The site on the antitoxin Xre/MbcA/ParS-like toxin-binding domain-containing protein from Verrucomicrobiota posed a mixed chemical problem. Nonpolar side chains lay among charged and polar ones, so a binder had to cover the former without depriving the latter of hydrogen-bonding partners. All structures and outcomes described here were computed, and none was measured experimentally.

Target sequence: MATALKTRKRSARPALAGTFRFAHRGAHDYSGLLQHYRNTFRLPQPLLVRLTGFSPRSVAKWSQGEPPSAKQEKALVEMDRLLDGLARVMEPAQVGRWLKQPNSAFDGSTPLQVVERGELDRIWRMLYDLESGQPG

Starting minibinder, 72 residues: EEEEEETEEELEERFKRMLEIVKNNPILEPKSSRYIARLRRKAYRLGNEELREKMRRMYEELMEEFRRREEE

The binder met the target through its first two helices and the loop between them. All replacements were in the binder, and each mutant was made from and compared with the current lead, initially the starting design.

## Mutant 1: R14K, M18I, I21V

For this binder, R14K, M18I and I21V together were predicted to hinder binding. In the starting design, R14 hydrogen-bonded to target S132, M18 rested on target L130, and I21 covered target M126, D129 and L130. The mutant could not be placed reliably on the target, so the loss could not be traced to any one of these helix 1 positions. The starting design remained the lead.

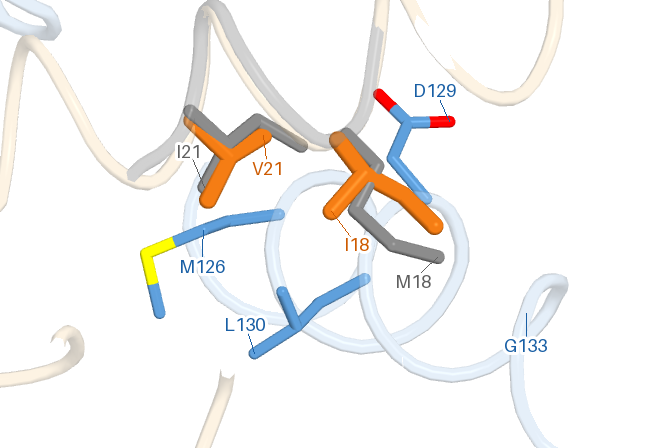
I21V and M18I near target M126, D129, L130 and G133, with old side chains in gray, new ones in orange and target residues in blue. These views use one predicted model apiece and draw its polar contacts as dashes; the text counts only contacts that most of the models share.

## Mutant 2: N24H, L28M

The model indicated that N24H with L28M greatly strengthened the interface. In helix 1, N24 had hydrogen-bonded to target S104, whereas the H24 ring lay against target S104 and A105. In helix 2, M28 kept the leucine's contacts with target V89, M90 and L130 and also reached W98, plausibly because a longer, flexible side chain fitted this nonpolar patch better. Elsewhere, binder N25 gained contact with target M126, and binder R34 bonded to the backbone of target R88. Both replacements were carried forward, with their separate contributions unresolved.

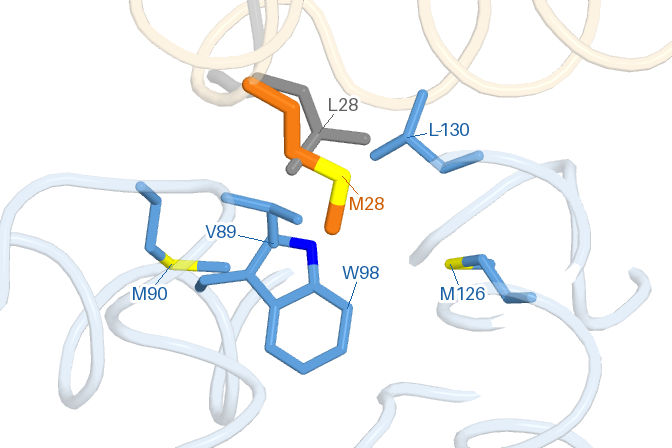
L28M among target V89, M90, W98, M126 and L130.

## Mutant 3: R17A

Under R17A, predicted binding was worse. R17, in helix 1, had formed a salt bridge with target D129 in the starting design but only grazed it in the current lead. Alanine made no lasting contact, and the bond from binder R34 to the target R88 backbone also disappeared. A positive charge near the aspartate may have helped even without close pairing, and arginine was retained.

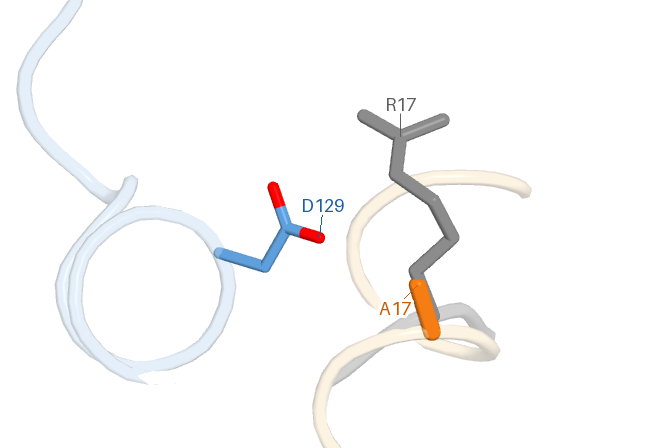
R17A beside target D129.

## Mutant 4: M18V, M28H

The variant carrying M18V and M28H was expected to bind far less tightly than the current lead, and it had no dependable bound structure. Both methionines had touched target L130, with M28 also contacting target V89, M90 and W98. Valine shortened one side chain, and histidine brought a polar ring to a nonpolar patch. Either could have disrupted packing, and neither was kept.

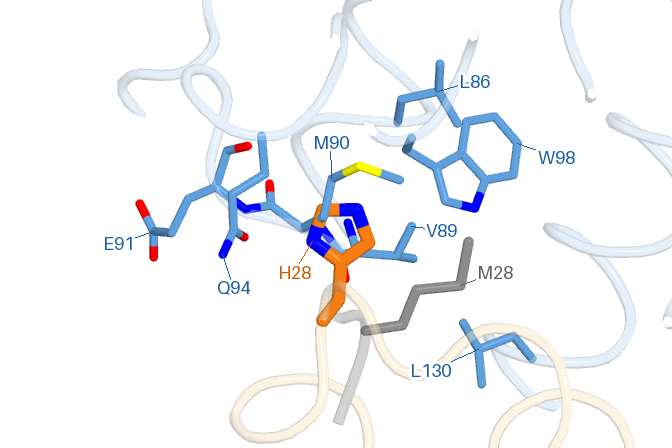
M28H near target V89, M90, W98 and L130, with the variant superimposed on the earlier design's pose.

## Mutant 5: R14K, R38E

For this binder, R14K with R38E was computed to be roughly binding-neutral. K14 still touched target S132 but lacked the arginine's hydrogen bond to its backbone. In helix 2, R38 had only brushed target E131, while E38 lay against target G133 and P135. The tolerated charge reversal suggested that position 38 did not require a cation, although the two replacements might have offset each other. The lead was unchanged.

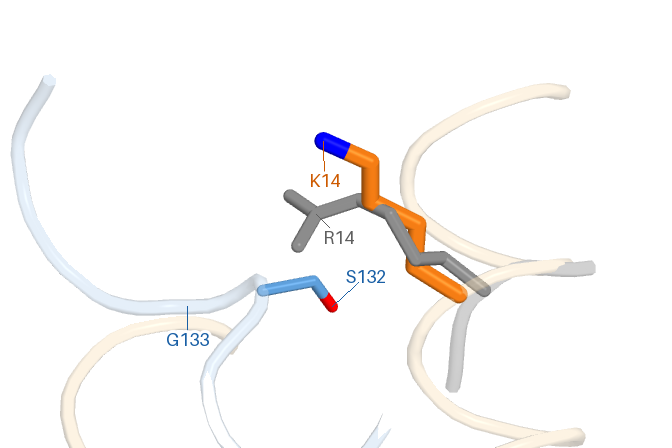
R14K beside target S132 and G133.

## Mutant 6: I21V

In the model, I21V alone strengthened the interface. Valine kept the isoleucine's packing against target M126 and L130 but no longer touched D129, and binder Y35 gained a hydrogen bond to target E131. The smaller side chain may have preserved the useful nonpolar contacts without crowding the aspartate. This mutant became the current lead, which also suggested that the loss in mutant 1 had involved the accompanying replacements.

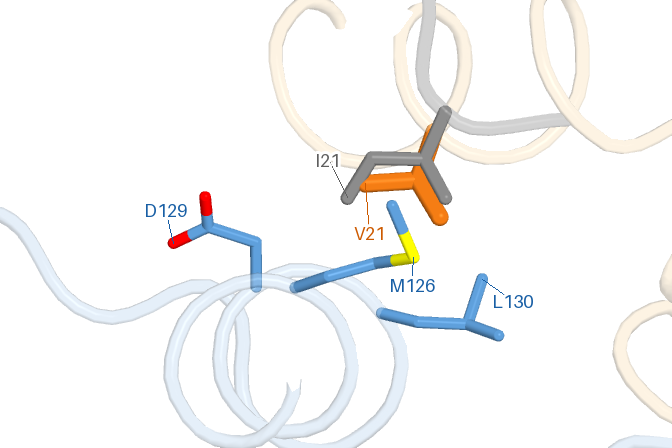
I21V against target M126, D129 and L130.

## Mutant 7: V21M, Y35V

Under V21M and Y35V, predicted binding was far worse, and the mutant's placement was uncertain. V21 had fitted against target M126 and L130, while Y35 in helix 2 had covered target L130 and E131 and hydrogen-bonded to the latter. Methionine may have been too long for a position that favored valine over isoleucine, and V35 offered neither a ring nor a hydroxyl. Both were discarded.

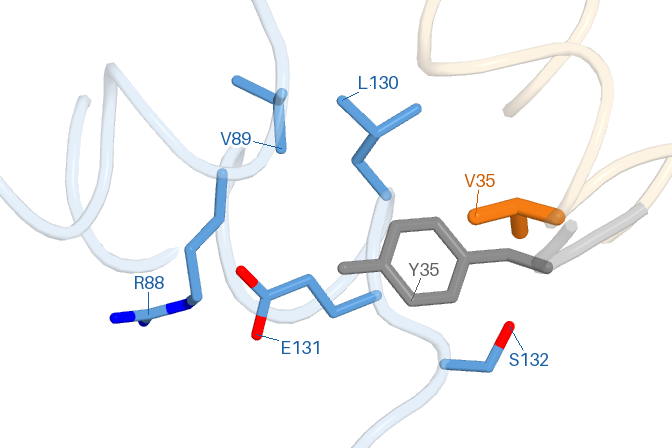
Y35V near target R88, V89, L130, E131 and S132.

## Mutant 8: N25E, R38H

The N25E and R38H variant was expected to bind much more weakly than the current lead and gave no trustworthy complex. From the loop, N25 had hydrogen-bonded to target W98 and N103 and touched M126. Glutamate lacked the amide's hydrogen-bond donor and may have placed a charge in a sheltered spot. Histidine could also have cost the bond that R38 made in this lead to the target E131 backbone. Neither replacement was adopted.

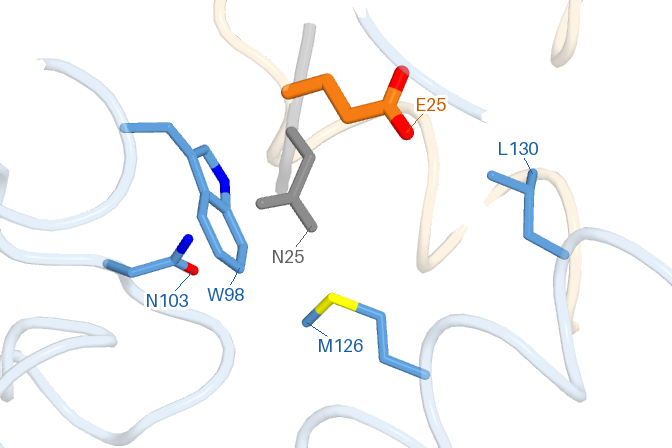
N25E near target W98, N103, M126 and L130, with the variant overlaid on the earlier design's pose.

## Mutant 9: I27F, R34Q

For this binder, I27F with R34Q was predicted to hinder binding severely. In helix 2 of the lead, I27 sat against target M90 and Q94, and R34 bonded to the target R88 backbone. Phenylalanine may have fitted poorly in the isoleucine's space, or glutamine may have fallen short of that backbone. Without a reliable bound structure these explanations remained tentative, and the lead was retained.

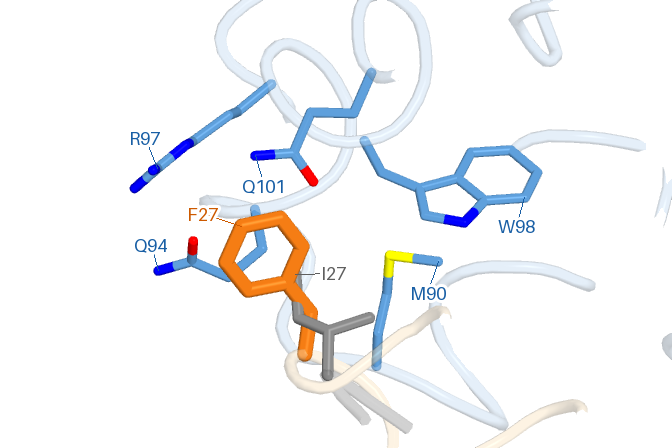
I27F near target M90, Q94, R97, W98 and Q101.

## Mutant 10: E6D, F66L

The model indicated that E6D and F66L left the interface essentially intact. Neither position 6, in the N-terminal loop, nor position 66, in helix 3, made sustained contact with the target before or after replacement. This was consistent with the neutral result, and the pair was not carried forward.

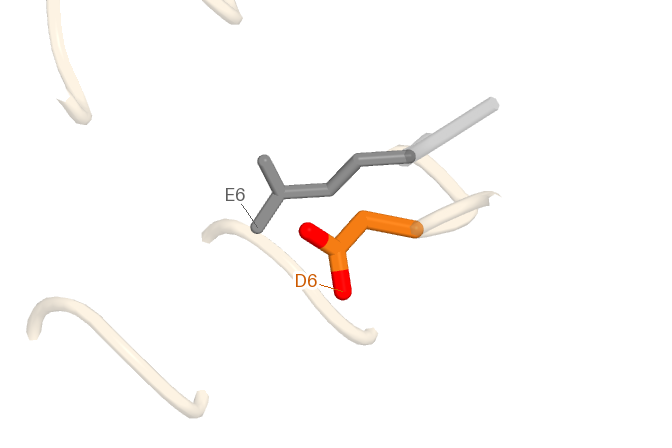
E6D, with no target residue close enough to be drawn.

## Mutant 11: I27V, K31Q

Under I27V and K31Q, computed binding was worse. V27 still met target M90 and Q94, as isoleucine had. K31, in helix 2, had hydrogen-bonded to the backbone of target A87 and M90, whereas Q31 lost those bonds and formed one with target E91. Lysine's reach and charge probably suited the backbone carbonyls better, although the smaller valine could also have contributed. The lead stayed in place.

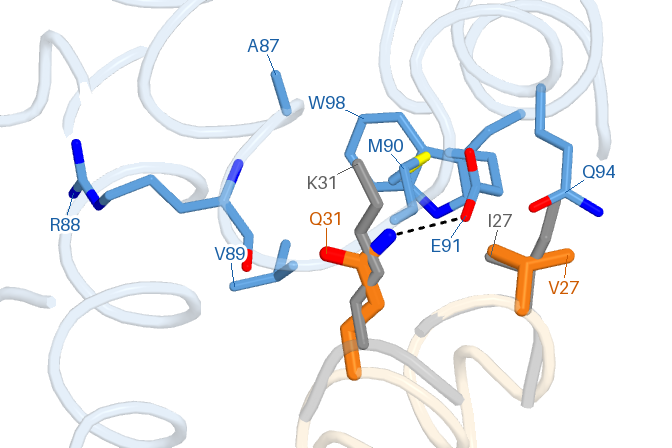
K31Q and I27V near target A87, V89, M90, E91, Q94 and W98.

## Mutant 12: R14K, S33Q, Y35F

The variant with R14K, S33Q and Y35F was expected to bind more tightly than the current lead. F35 gave up the tyrosine's hydrogen bond to target E131 but kept its packing on L130 and E131 and added Q134, suggesting that the ring mattered more than the hydroxyl. R14 had bonded to the target S132 backbone and touched G133 and Q134, while K14 only skimmed S132. Position 33, in helix 2, made no steady contact in either form. No single replacement could be credited, and all three entered the new lead.

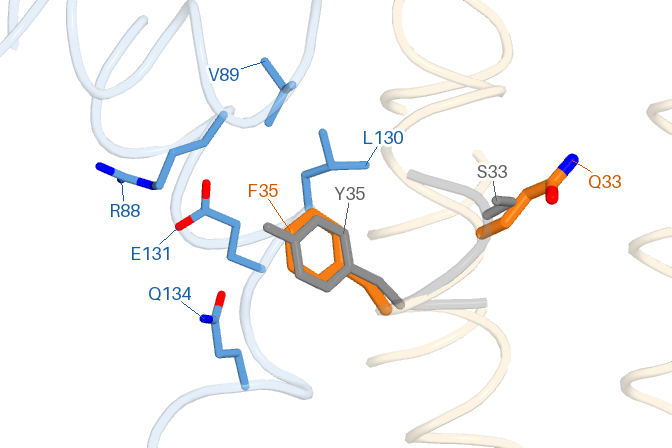
Y35F and S33Q, shown with target R88, V89, L130, E131 and Q134.

## Mutant 13: I27L, R34K, F35R

For this binder, I27L, R34K and F35R together were predicted to impair binding. L27 kept target Q94 and W98 but lost M90, and K34 lacked the arginine's marginal contact with target R88. R35 bonded to the target R88 backbone and still touched E131, but left L130 and Q134. Binder K14 also gained packing and a backbone hydrogen bond at target S132. The new polar bonds apparently did not compensate for the lost nonpolar packing, and the mutant was set aside.

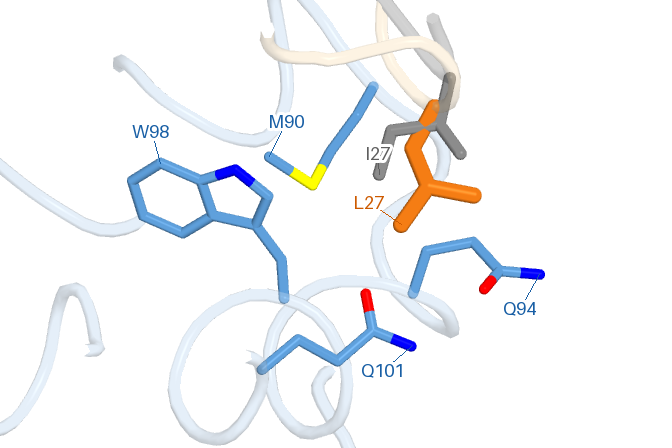
I27L near target M90, Q94, W98 and Q101.

## Mutant 14: E3G

In the model, E3G left the interface about as strong as before. Position 3, in the N-terminal loop, had no lasting target contact as either residue. Binder I27 lost its contacts with target M90 and W98, a shift that the distant replacement did not readily explain. The lead was unchanged.

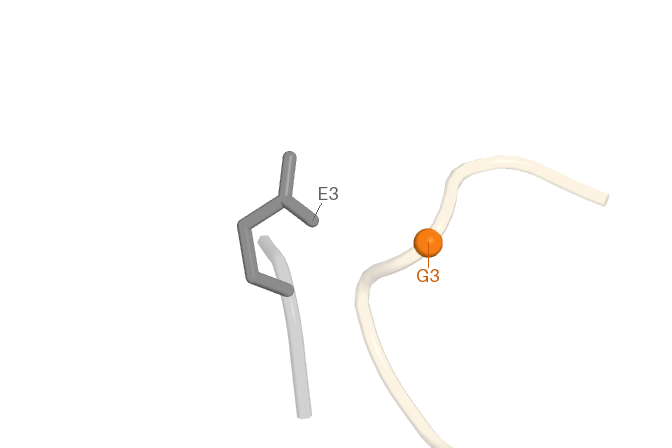
E3G, with the old binder superimposed on the new pose and no target residue near enough to be drawn.

## Mutant 15: H24L, I27H, F35T

Under H24L, I27H and F35T, predicted binding was far worse, and no bound arrangement was convincing. In the lead, H24 hydrogen-bonded to target S104 and packed against S104 and A105. I27 covered target M90, Q94 and W98, and F35 covered target L130, E131 and Q134. Leucine could not supply the hydrogen bond, while histidine and threonine made the other two positions more polar. Any of these changes could have contributed, and none was kept.

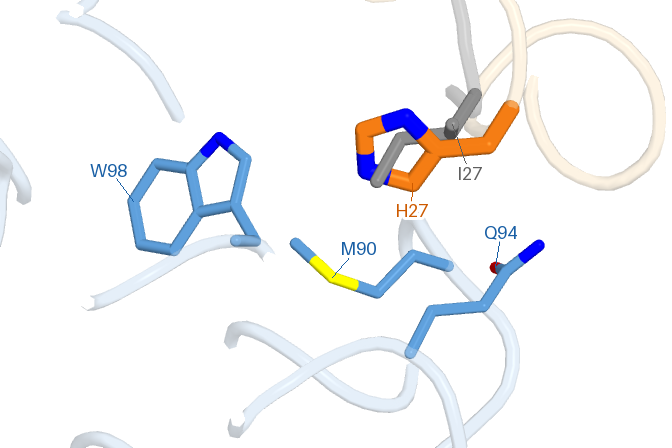
I27H near target M90, Q94 and W98.

## Mutant 16: M18L, K42R

The variant with M18L and K42R was expected to bind about as well as the current lead. L18 packed against target L130 as methionine had, and position 42 in helix 2 exchanged a glancing contact with target G133 for one with S132. Binder I27 lost target M90 and W98, and binder F35 lost target Q134, at no evident cost. Leucine may have suited position 18 better than the β-branched isoleucine and valine, though all were tested in combinations. The lead was retained.

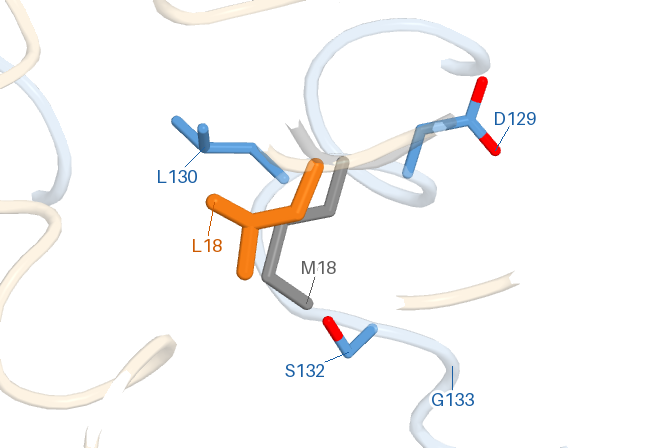
M18L near target D129, L130, S132 and G133.

## Final design and requirements of the site

Mutant 12 was the best design overall, carrying R14K, I21V, N24H, L28M, S33Q and Y35F. It was predicted to bind far better than the starting design, and its interface was modelled with confidence.

Final sequence: EEEEEETEEELEEKFKRMLEVVKHNPIMEPKSQRFIARLRRKAYRLGNEELREKMRRMYEELMEEFRRREEE

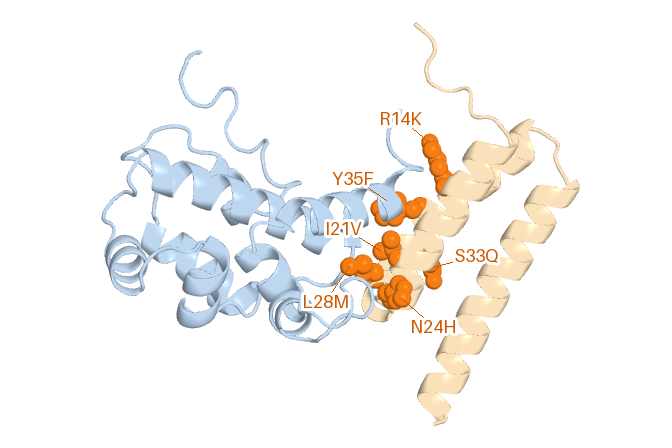
The final complex, with the target in pale blue, the binder in pale orange and side chains that differ from the start as orange spheres.

The predictions favored nonpolar coverage of target V89, M90, W98, M126 and L130. On the binder, this meant methionine or leucine at 18, a compact valine at 21, isoleucine at 27, a flexible methionine at 28 and an aromatic ring at 35. Around this patch, they favored binder R17 near target D129, H24 against target S104 and A105, the N25 amide bonded to target W98 and N103, and K31 reaching the target backbone at A87 and M90. Binder position 14 accepted lysine, and positions 3, 6 and 66 tolerated replacement without benefit.

The predictions disfavored shortening binder R17 to alanine. On less certain evidence from combined replacements, they also argued against β-branching at 18, a long side chain at 21, a charge at 25, replacing I27 or K31, a polar ring at 28 and losing the aromatic ring at 35.